# Fitting a nanobody to a clostridial helix-turn-helix protein

An aspartate projects from a helix of the target, a helix-turn-helix domain-containing protein from Clostridia, and the starting nanobody's CDR2 loop surrounds it with hydrogen bonds. All structures and binding effects here are computed rather than measured.

Target: MYDDKAKIRDELIMTLTAELPVMRARLGMSQEVMASAIGVSRQTYSAIETRTKKMSWTMFMALIAVLDMNEATSVMLDQIPDFIQTIRQLTEKK

Starting binder: QVQLVESGGGLVQAEGSLRLSCLVSGDFGSFYGFGWYRQAPGKQREFVARISWSGGIIYADSVRGRFTISKDNSKKTLYLQMGSLQPEDTAVYYCRLGSYKAYWGQGTQVTVSS

The predicted pose of the binder on its target:
Amino acid sequence: MYDDKAKIRDELIMTLTAELPVMRARLGMSQEVMASAIGVSRQTYSAIETRTKKMSWTMFMALIAVLDMNEATSVMLDQIPDFIQTIRQLTEKK
Amino acid sequence: QVQLVESGGGLVQAEGSLRLSCLVSGDFGSFYGFGWYRQAPGKQREFVARISWSGGIIYADSVRGRFTISKDNSKKTLYLQMGSLQPEDTAVYYCRLGSYKAYWGQGTQVTVSS
Repeated sequence: MYDDKAKIRDELIMTLTAELPVMRARLGMSQEVMASAIGVSRQTYSAIETRTKKMSWTMFMALIAVLDMNEATSVMLDQIPDFIQTIRQLTEKK
Repeated sequence: QVQLVESGGGLVQAEGSLRLSCLVSGDFGSFYGFGWYRQAPGKQREFVARISWSGGIIYADSVRGRFTISKDNSKKTLYLQMGSLQPEDTAVYYCRLGSYKAYWGQGTQVTVSS
């Protein structure tokens, strides 16, 4: 069990959740379109953005994949301090 | 300190090809965003192509199918292969490498004559 990794995942999730409405707007995507892209209901997606439901790690990775495939949001992800570096350290072998 | 040196620009006739290179001094492996941008006279700099941290490749609509971005980690070099060049592709081309901080090259001129 890796309690340290769970804390790191939660911090990354909180960071993305805060940025998500701005990044979705930059993509020109409605909540319904974004929900469809990551395979969840619009209700579930809306609950994530309003913080009435916590984003799962699986959903985090799906959203990162979507955001990383558009230049503007991919650049925005790069510019969040330590964000991509932390994801790489958590998910990649040394 | 990090330096980016573009090369491969020049004058070429329409329908011609060029390959741009961006040689990186420093730790190439520490970067996770690799891209090319261009700026024509009197216009804003615009996106051309990007390799994201996950390895995904993104092209601007205007160059999709004609340009290919790639990199060679061992040579610390980012490339842009440009084919089917048109006068509208005339611009100064810049490489951009990103981590937390973005680094830009000084640019290389590409001029496409009709």

Numbering runs sequentially along each chain, not by an antibody scheme. Below, residues numbered 61 to 92 are the target's, and all others are the binder's.

The aspartate is Asp68, held by binder Ser52, Trp53 and Ser54. Nearby, binder Arg50 forms a salt bridge with target Asp78, while framework Tyr37 and Phe47 meet target Glu71.

## Step 1: Tyr32Leu and Gly33Ser

In CDR1, Tyr32 rests against target Asp78, Ile84 and Arg88, and Gly33 grazes Asp78. Is binding preserved, improved or reduced following Tyr32Leu and Gly33Ser?

Result: Greatly reduced, by prediction. No reliable pose emerges to show which mutation is responsible, and the starting design stays.

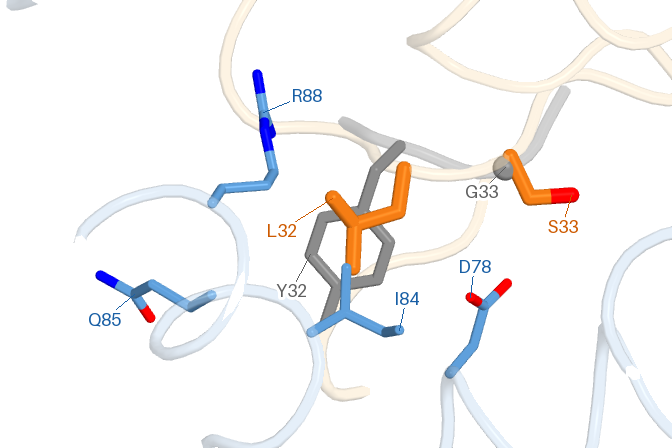
Tyr32Leu and Gly33Ser are overlaid on the earlier pose, with old side chains gray, new ones orange, and target Asp78, Ile84, Gln85 and Arg88 blue. In every panel, a dashed line is a polar contact in that particular model; the discussion ignores those that don't recur across predictions.

## Step 2: Gly98Val

Gly98 in CDR3 has no lasting target contact. Is Gly98Val a gain-of-affinity substitution?

Result: No, predicted affinity falls sharply, and the pose becomes uncertain. The loop may need glycine's small size or backbone freedom.

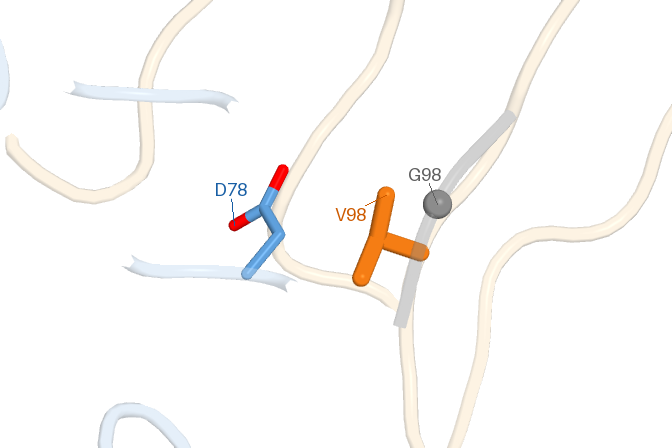
Gly98Val is shown with target Asp78.

## Step 3: Trp53Phe

Trp53 in CDR2 lies against target Ile64, Asp68, Ile84, Ile87 and Arg88, and hydrogen-bonds to Asp68. Judge the Trp53Phe variant: does binding drop?

Result: No, predicted binding climbs, making this the best design so far. Phenylalanine gives up the hydrogen bond and the Arg88 contact but keeps the other packing, and binder Ser54 gains a backbone bond to Asp68. The smaller ring may let the loop settle more snugly.

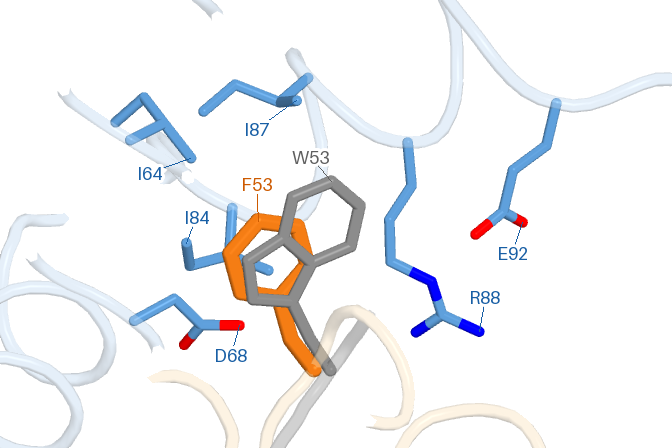
Trp53Phe is shown with target Ile64, Asp68, Ile84, Ile87 and Arg88.

## Step 4: Gly33Ser and Gly56Asn

Gly33 skims target Asp78, and Gly56 in CDR2 skims Met69. Is binding gained or reduced with Gly33Ser and Gly56Asn?

Result: Gained, by prediction, and both carry forward. Ser33 hydrogen-bonds to Asp78, and Asn56 to the side chain and backbone of Asp68. Offering donors to these acids probably helps, though neither mutation can be credited alone.

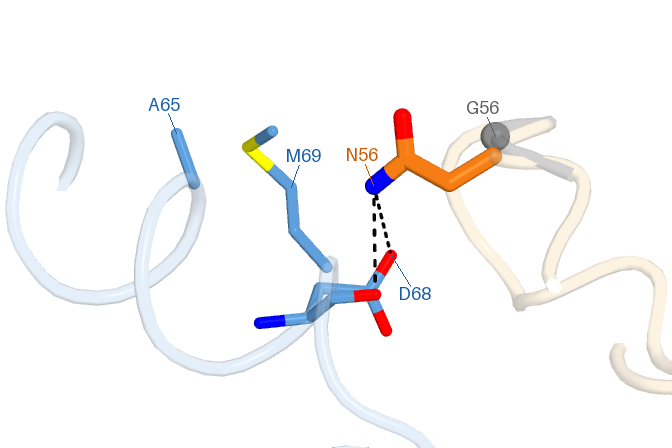
Gly56Asn is shown with target Ala65, Asp68 and Met69.

## Step 5: Gly29Asp, Phe31Ser and Ile58Phe

In CDR1, Gly29 lacks a steady contact and Phe31 brushes target Arg88. Ile58 in CDR2 covers Met69, Asn70 and Glu71. Would you estimate that these mutations strengthen, weaken or preserve binding?

Result: They weaken it, by this estimate, and are dropped. Asp29 grazes Gln85, Ser31 leans on Arg88, and Phe58 adds Ser74. However, target Glu71 loses its hydrogen bond from Tyr37 and its packing with Arg50, which may outweigh the gains.

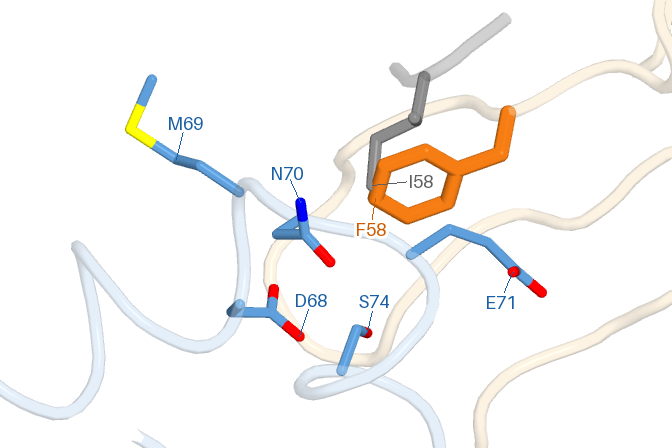
Ile58Phe is shown with target Met69, Asn70, Glu71 and Ser74.

## Step 6: Phe31Ser and Ser99Tyr

Phe31 lightly touches target Arg88, as Ser99 in CDR3 does Asp78. Is binding preserved, improved or reduced following Phe31Ser and Ser99Tyr?

Result: Much reduced in the model, so the pair is set aside. Ser31 meets Gln85 and the Phe53 backbone bonds to Arg88, while Tyr99 finds no steady partner. These contacts do not explain so large a loss.

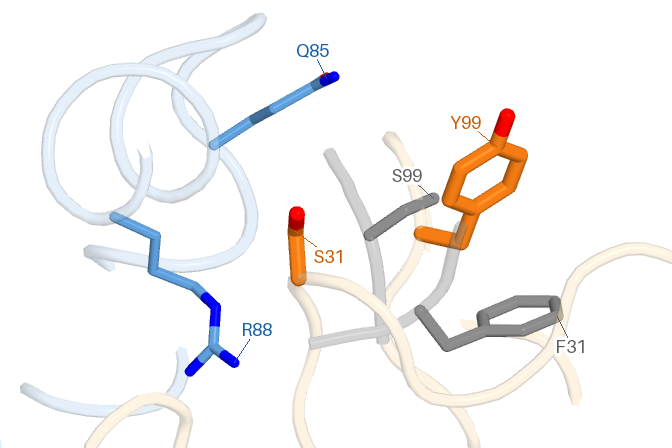
Phe31Ser and Ser99Tyr appear with target Gln85 and Arg88, the old binder overlaid on the new pose.

## Step 7: Ile58Phe and Gly98Val

Ile58 sits against target Met69, Asn70 and Glu71, while Gly98 has no regular partner. Are Ile58Phe and Gly98Val a gain-of-affinity pair?

Result: No, they greatly reduce predicted affinity and leave no dependable pose. Gly98Val did the same alone, making it the likelier cause.

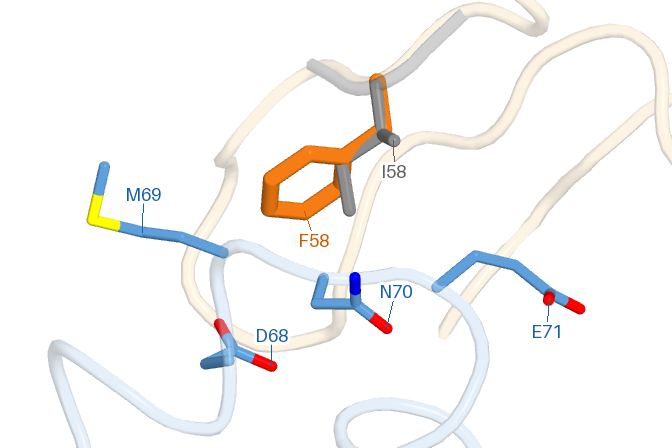
Ile58Phe is overlaid on the earlier pose with target Met69, Asn70 and Glu71.

## Step 8: Arg50Ser and Tyr100Lys

Arg50 in CDR2 runs along target Glu71, Ser74 and Val75, hydrogen-bonds to Ser74 and pairs with Asp78. Tyr100 in CDR3 grazes Asp78 and Gln79. Judge this variant: does binding drop?

Result: Yes, predicted binding drops steeply. The binder adopts another pose, with Ser50 against Pro81 and Lys100 brushing Val75 and Gln79. Losing arginine's reach and charge is a plausible cause, though it is not tested alone.

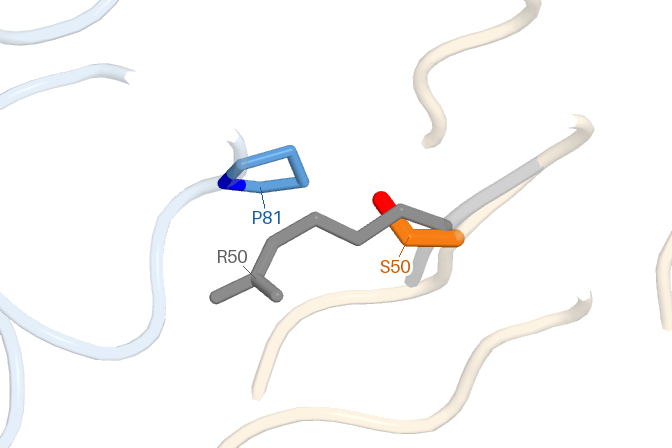
Arg50Ser appears with target Pro81, the old binder overlaid on the new pose.

## Step 9: Ser54Phe and Ser99Tyr

Ser54 bonds to target Asp68 through its backbone and hydroxyl, and Ser99 skims Asp78. Is binding gained or reduced with Ser54Phe and Ser99Tyr?

Result: Heavily reduced, by prediction. Phe54 keeps the backbone bond and contacts Met61, Ile64, Ala65 and Asp68, but has no hydroxyl. Phe53 trades Ile64 and Asp68 packing for Ile87 and Arg88, and Asn56 loses its bond to the Asp68 backbone. The added bulk may disturb this polar network.

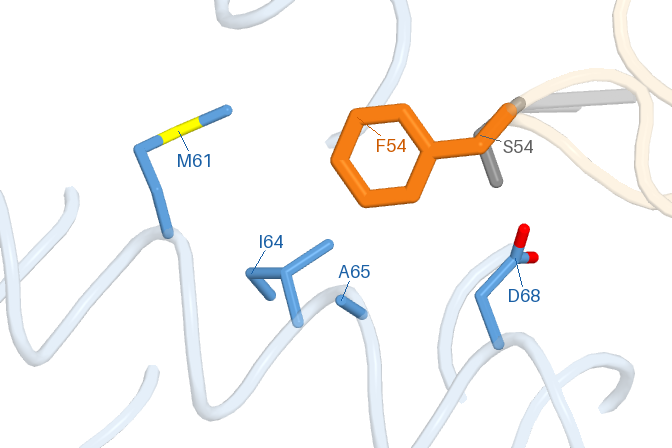
Ser54Phe is shown with target Met61, Ile64, Ala65 and Asp68.

## Step 10: Ser99Asp

Ser99 only just reaches target Asp78. What is your best estimate: does Ser99Asp strengthen, weaken or preserve binding?

Result: It weakens binding greatly, by this estimate, and no trustworthy pose remains. Repulsion between the new carboxylate and Asp78 is a likely reason.

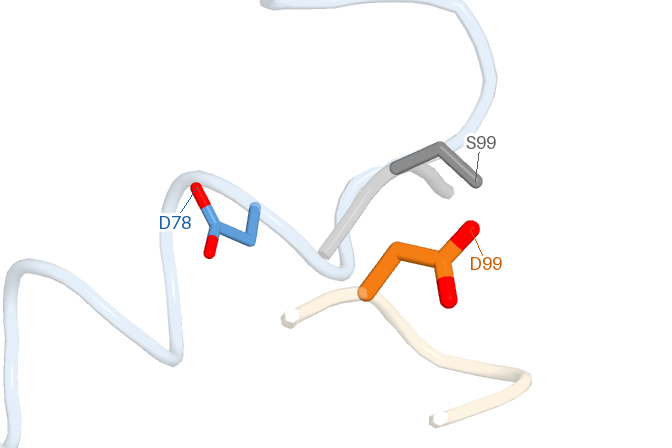
Ser99Asp is overlaid on the earlier pose with target Asp78.

## Step 11: Ser30Gly, Phe31Ser and Ile58Val

Ser30 in CDR1 has no stable contact, Phe31 grazes target Arg88, and Ile58 covers Met69, Asn70 and Glu71. Is binding preserved, improved or reduced following these mutations?

Result: Predicted binding is greatly reduced, and the pose is too uncertain to show why. The step 4 variant remains the best design so far.

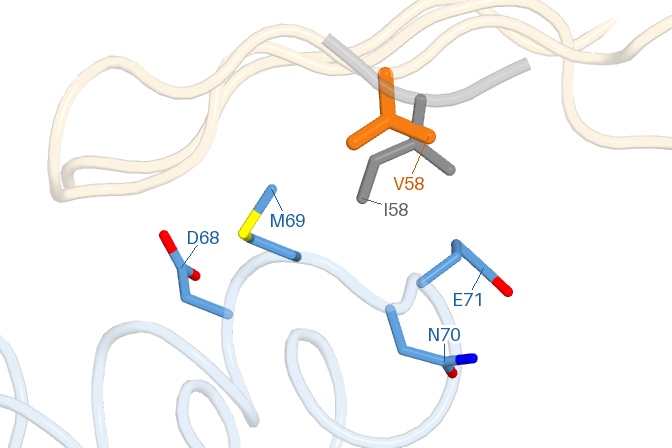
Ile58Val is shown with target Met69, Asn70 and Glu71.

## Step 12: Phe31Ser, Ser99Tyr and Tyr100Ser

Each old residue touches the target only lightly: Phe31 at Arg88, Ser99 at Asp78, and Tyr100 at Asp78 and Gln79. Is this a gain-of-affinity combination?

Result: Yes, predicted affinity improves, and all three carry forward. Ser100 makes a backbone-to-backbone bond with Asp78, rests on Pro81, and hydrogen-bonds to Gln85 and the Asp82 backbone. Tyr99 and Ser31 lie against Gln85, with Ser31 also bonding to it through the backbone and contacting Arg88. Binder Arg96 gains a salt bridge to Asp78.

Only Tyr100Ser separates this variant from that of step 6, so it makes the difference in this background. Its small side chain probably lets CDR3 approach more closely.

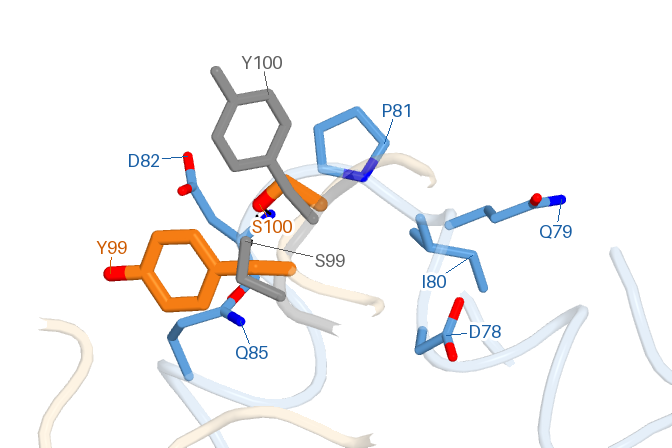
Tyr100Ser and Ser99Tyr are shown with target Asp78, Pro81, Asp82 and Gln85.

## Step 13: Ser30Asp, Gly98Ala and Tyr99Pro

Ser30 now brushes target Arg88, Gly98 skims Asp78 and Ile84, and Tyr99 leans on Gln85. Judge this variant: does binding drop?

Result: Yes, modelled binding drops sharply. The Asp30 backbone bonds to Arg88 and Ala98 meets Asp78, but Pro99 merely grazes Asp78, and Ser31 loses its bond to Gln85. Alanine and proline may restrict CDR3 to a less suitable shape.

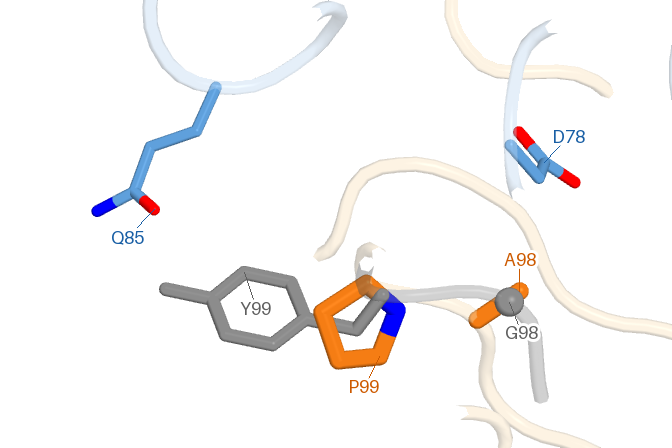
Tyr99Pro and Gly98Ala are shown with target Asp78 and Gln85.

## Step 14: Ser100Asp and Ala102Asp

Ser100 engages target Asp78, Pro81, Asp82 and Gln85, while Ala102 in CDR3 brushes Gln79. Is binding gained or reduced with Ser100Asp and Ala102Asp?

Result: Greatly reduced, by prediction. Asp100 retains only Gln85, and Asp102 has no steady partner. Ser31 lets go of Gln85, and Arg96 loses a hydrogen bond to Gln79. Extra negative charge probably suits this acidic stretch poorly.

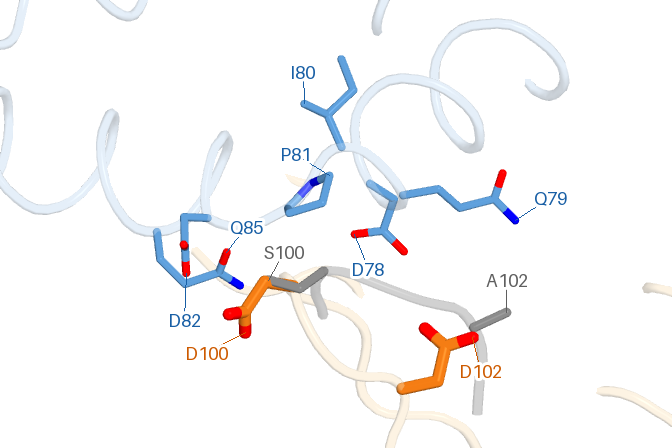
Ser100Asp and Ala102Asp are shown with target Asp78, Gln79, Asp82 and Gln85.

## Step 15: Tyr32Lys

Tyr32 by now scarcely reaches target Ile84. Would you estimate that Tyr32Lys strengthens, weakens or preserves binding?

Result: It roughly preserves binding, by this estimate, and is not adopted. Lys32 makes no lasting contact, and Ser31 and Phe53 shed some of theirs. Position 32 seems to contribute little in this design.

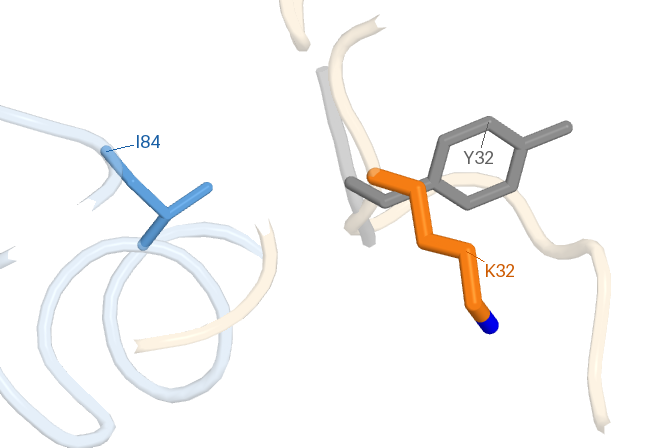
Tyr32Lys is shown with target Ile84.

## Step 16: Ser30Tyr, Ser54Asp and Ser100Phe

Ser30 grazes target Arg88, Ser54 bonds to Asp68, and Ser100 engages Asp78, Pro81, Asp82 and Gln85. Is binding preserved, improved or reduced following these mutations?

Result: Severely reduced in the model, with no credible pose. Asp54 may repel Asp68, and Phe100 may crowd the target loop while offering it no hydroxyl.

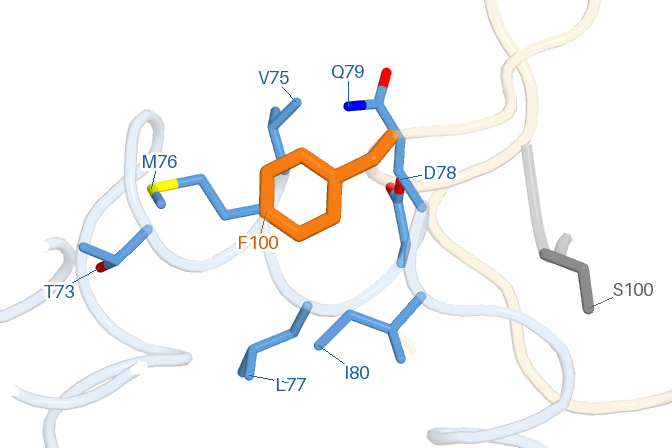
Ser100Phe is overlaid on the earlier pose with target Val75, Asp78, Gln79 and Ile80.

## What this target wants

The step 12 variant is best overall and is predicted to bind far better than the start. It carries Phe31Ser, Gly33Ser, Trp53Phe, Gly56Asn, Ser99Tyr and Tyr100Ser.

Final binder: QVQLVESGGGLVQAEGSLRLSCLVSGDFGSSYSFGWYRQAPGKQREFVARISFSGNIIYADSVRGRFTISKDNSKKTLYLQMGSLQPEDTAVYYCRLGYSKAYWGQGTQVTVSS

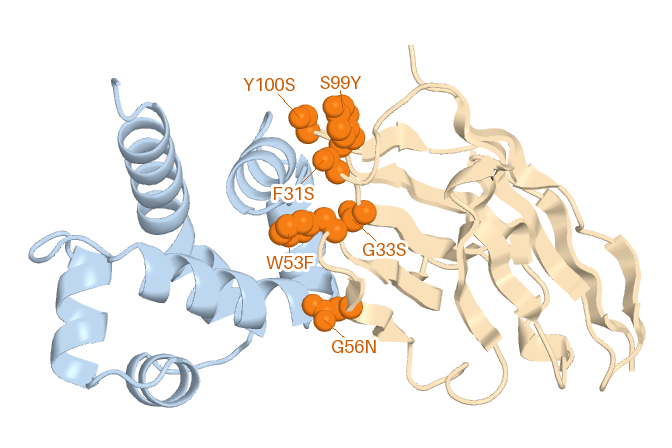
The final complex shows the target in pale blue, the binder in pale orange, and the mutated side chains as orange spheres.

The predictions favor hydrogen-bond donors and positive charge around the target's acids: binder Ser52, Ser54 and Asn56 at Asp68; Ser33, Arg50 and Arg96 at Asp78; and Tyr37 at Glu71. For packing, they favor phenylalanine over tryptophan at binder position 53, against the target's isoleucines, and retain Phe47 and Ile58 beside Glu71. In CDR3 they favor a flexible Gly98 and a small, polar Ser100, which accompanies Ser31 and Tyr99 around target Gln85.

They argue against valine at binder position 98 and aspartate at 99. Less certainly, since the evidence comes from combined mutations, they also disfavor removing Arg50, placing bulky rings at 54 or 100, and adding acids at 54, 100 or 102.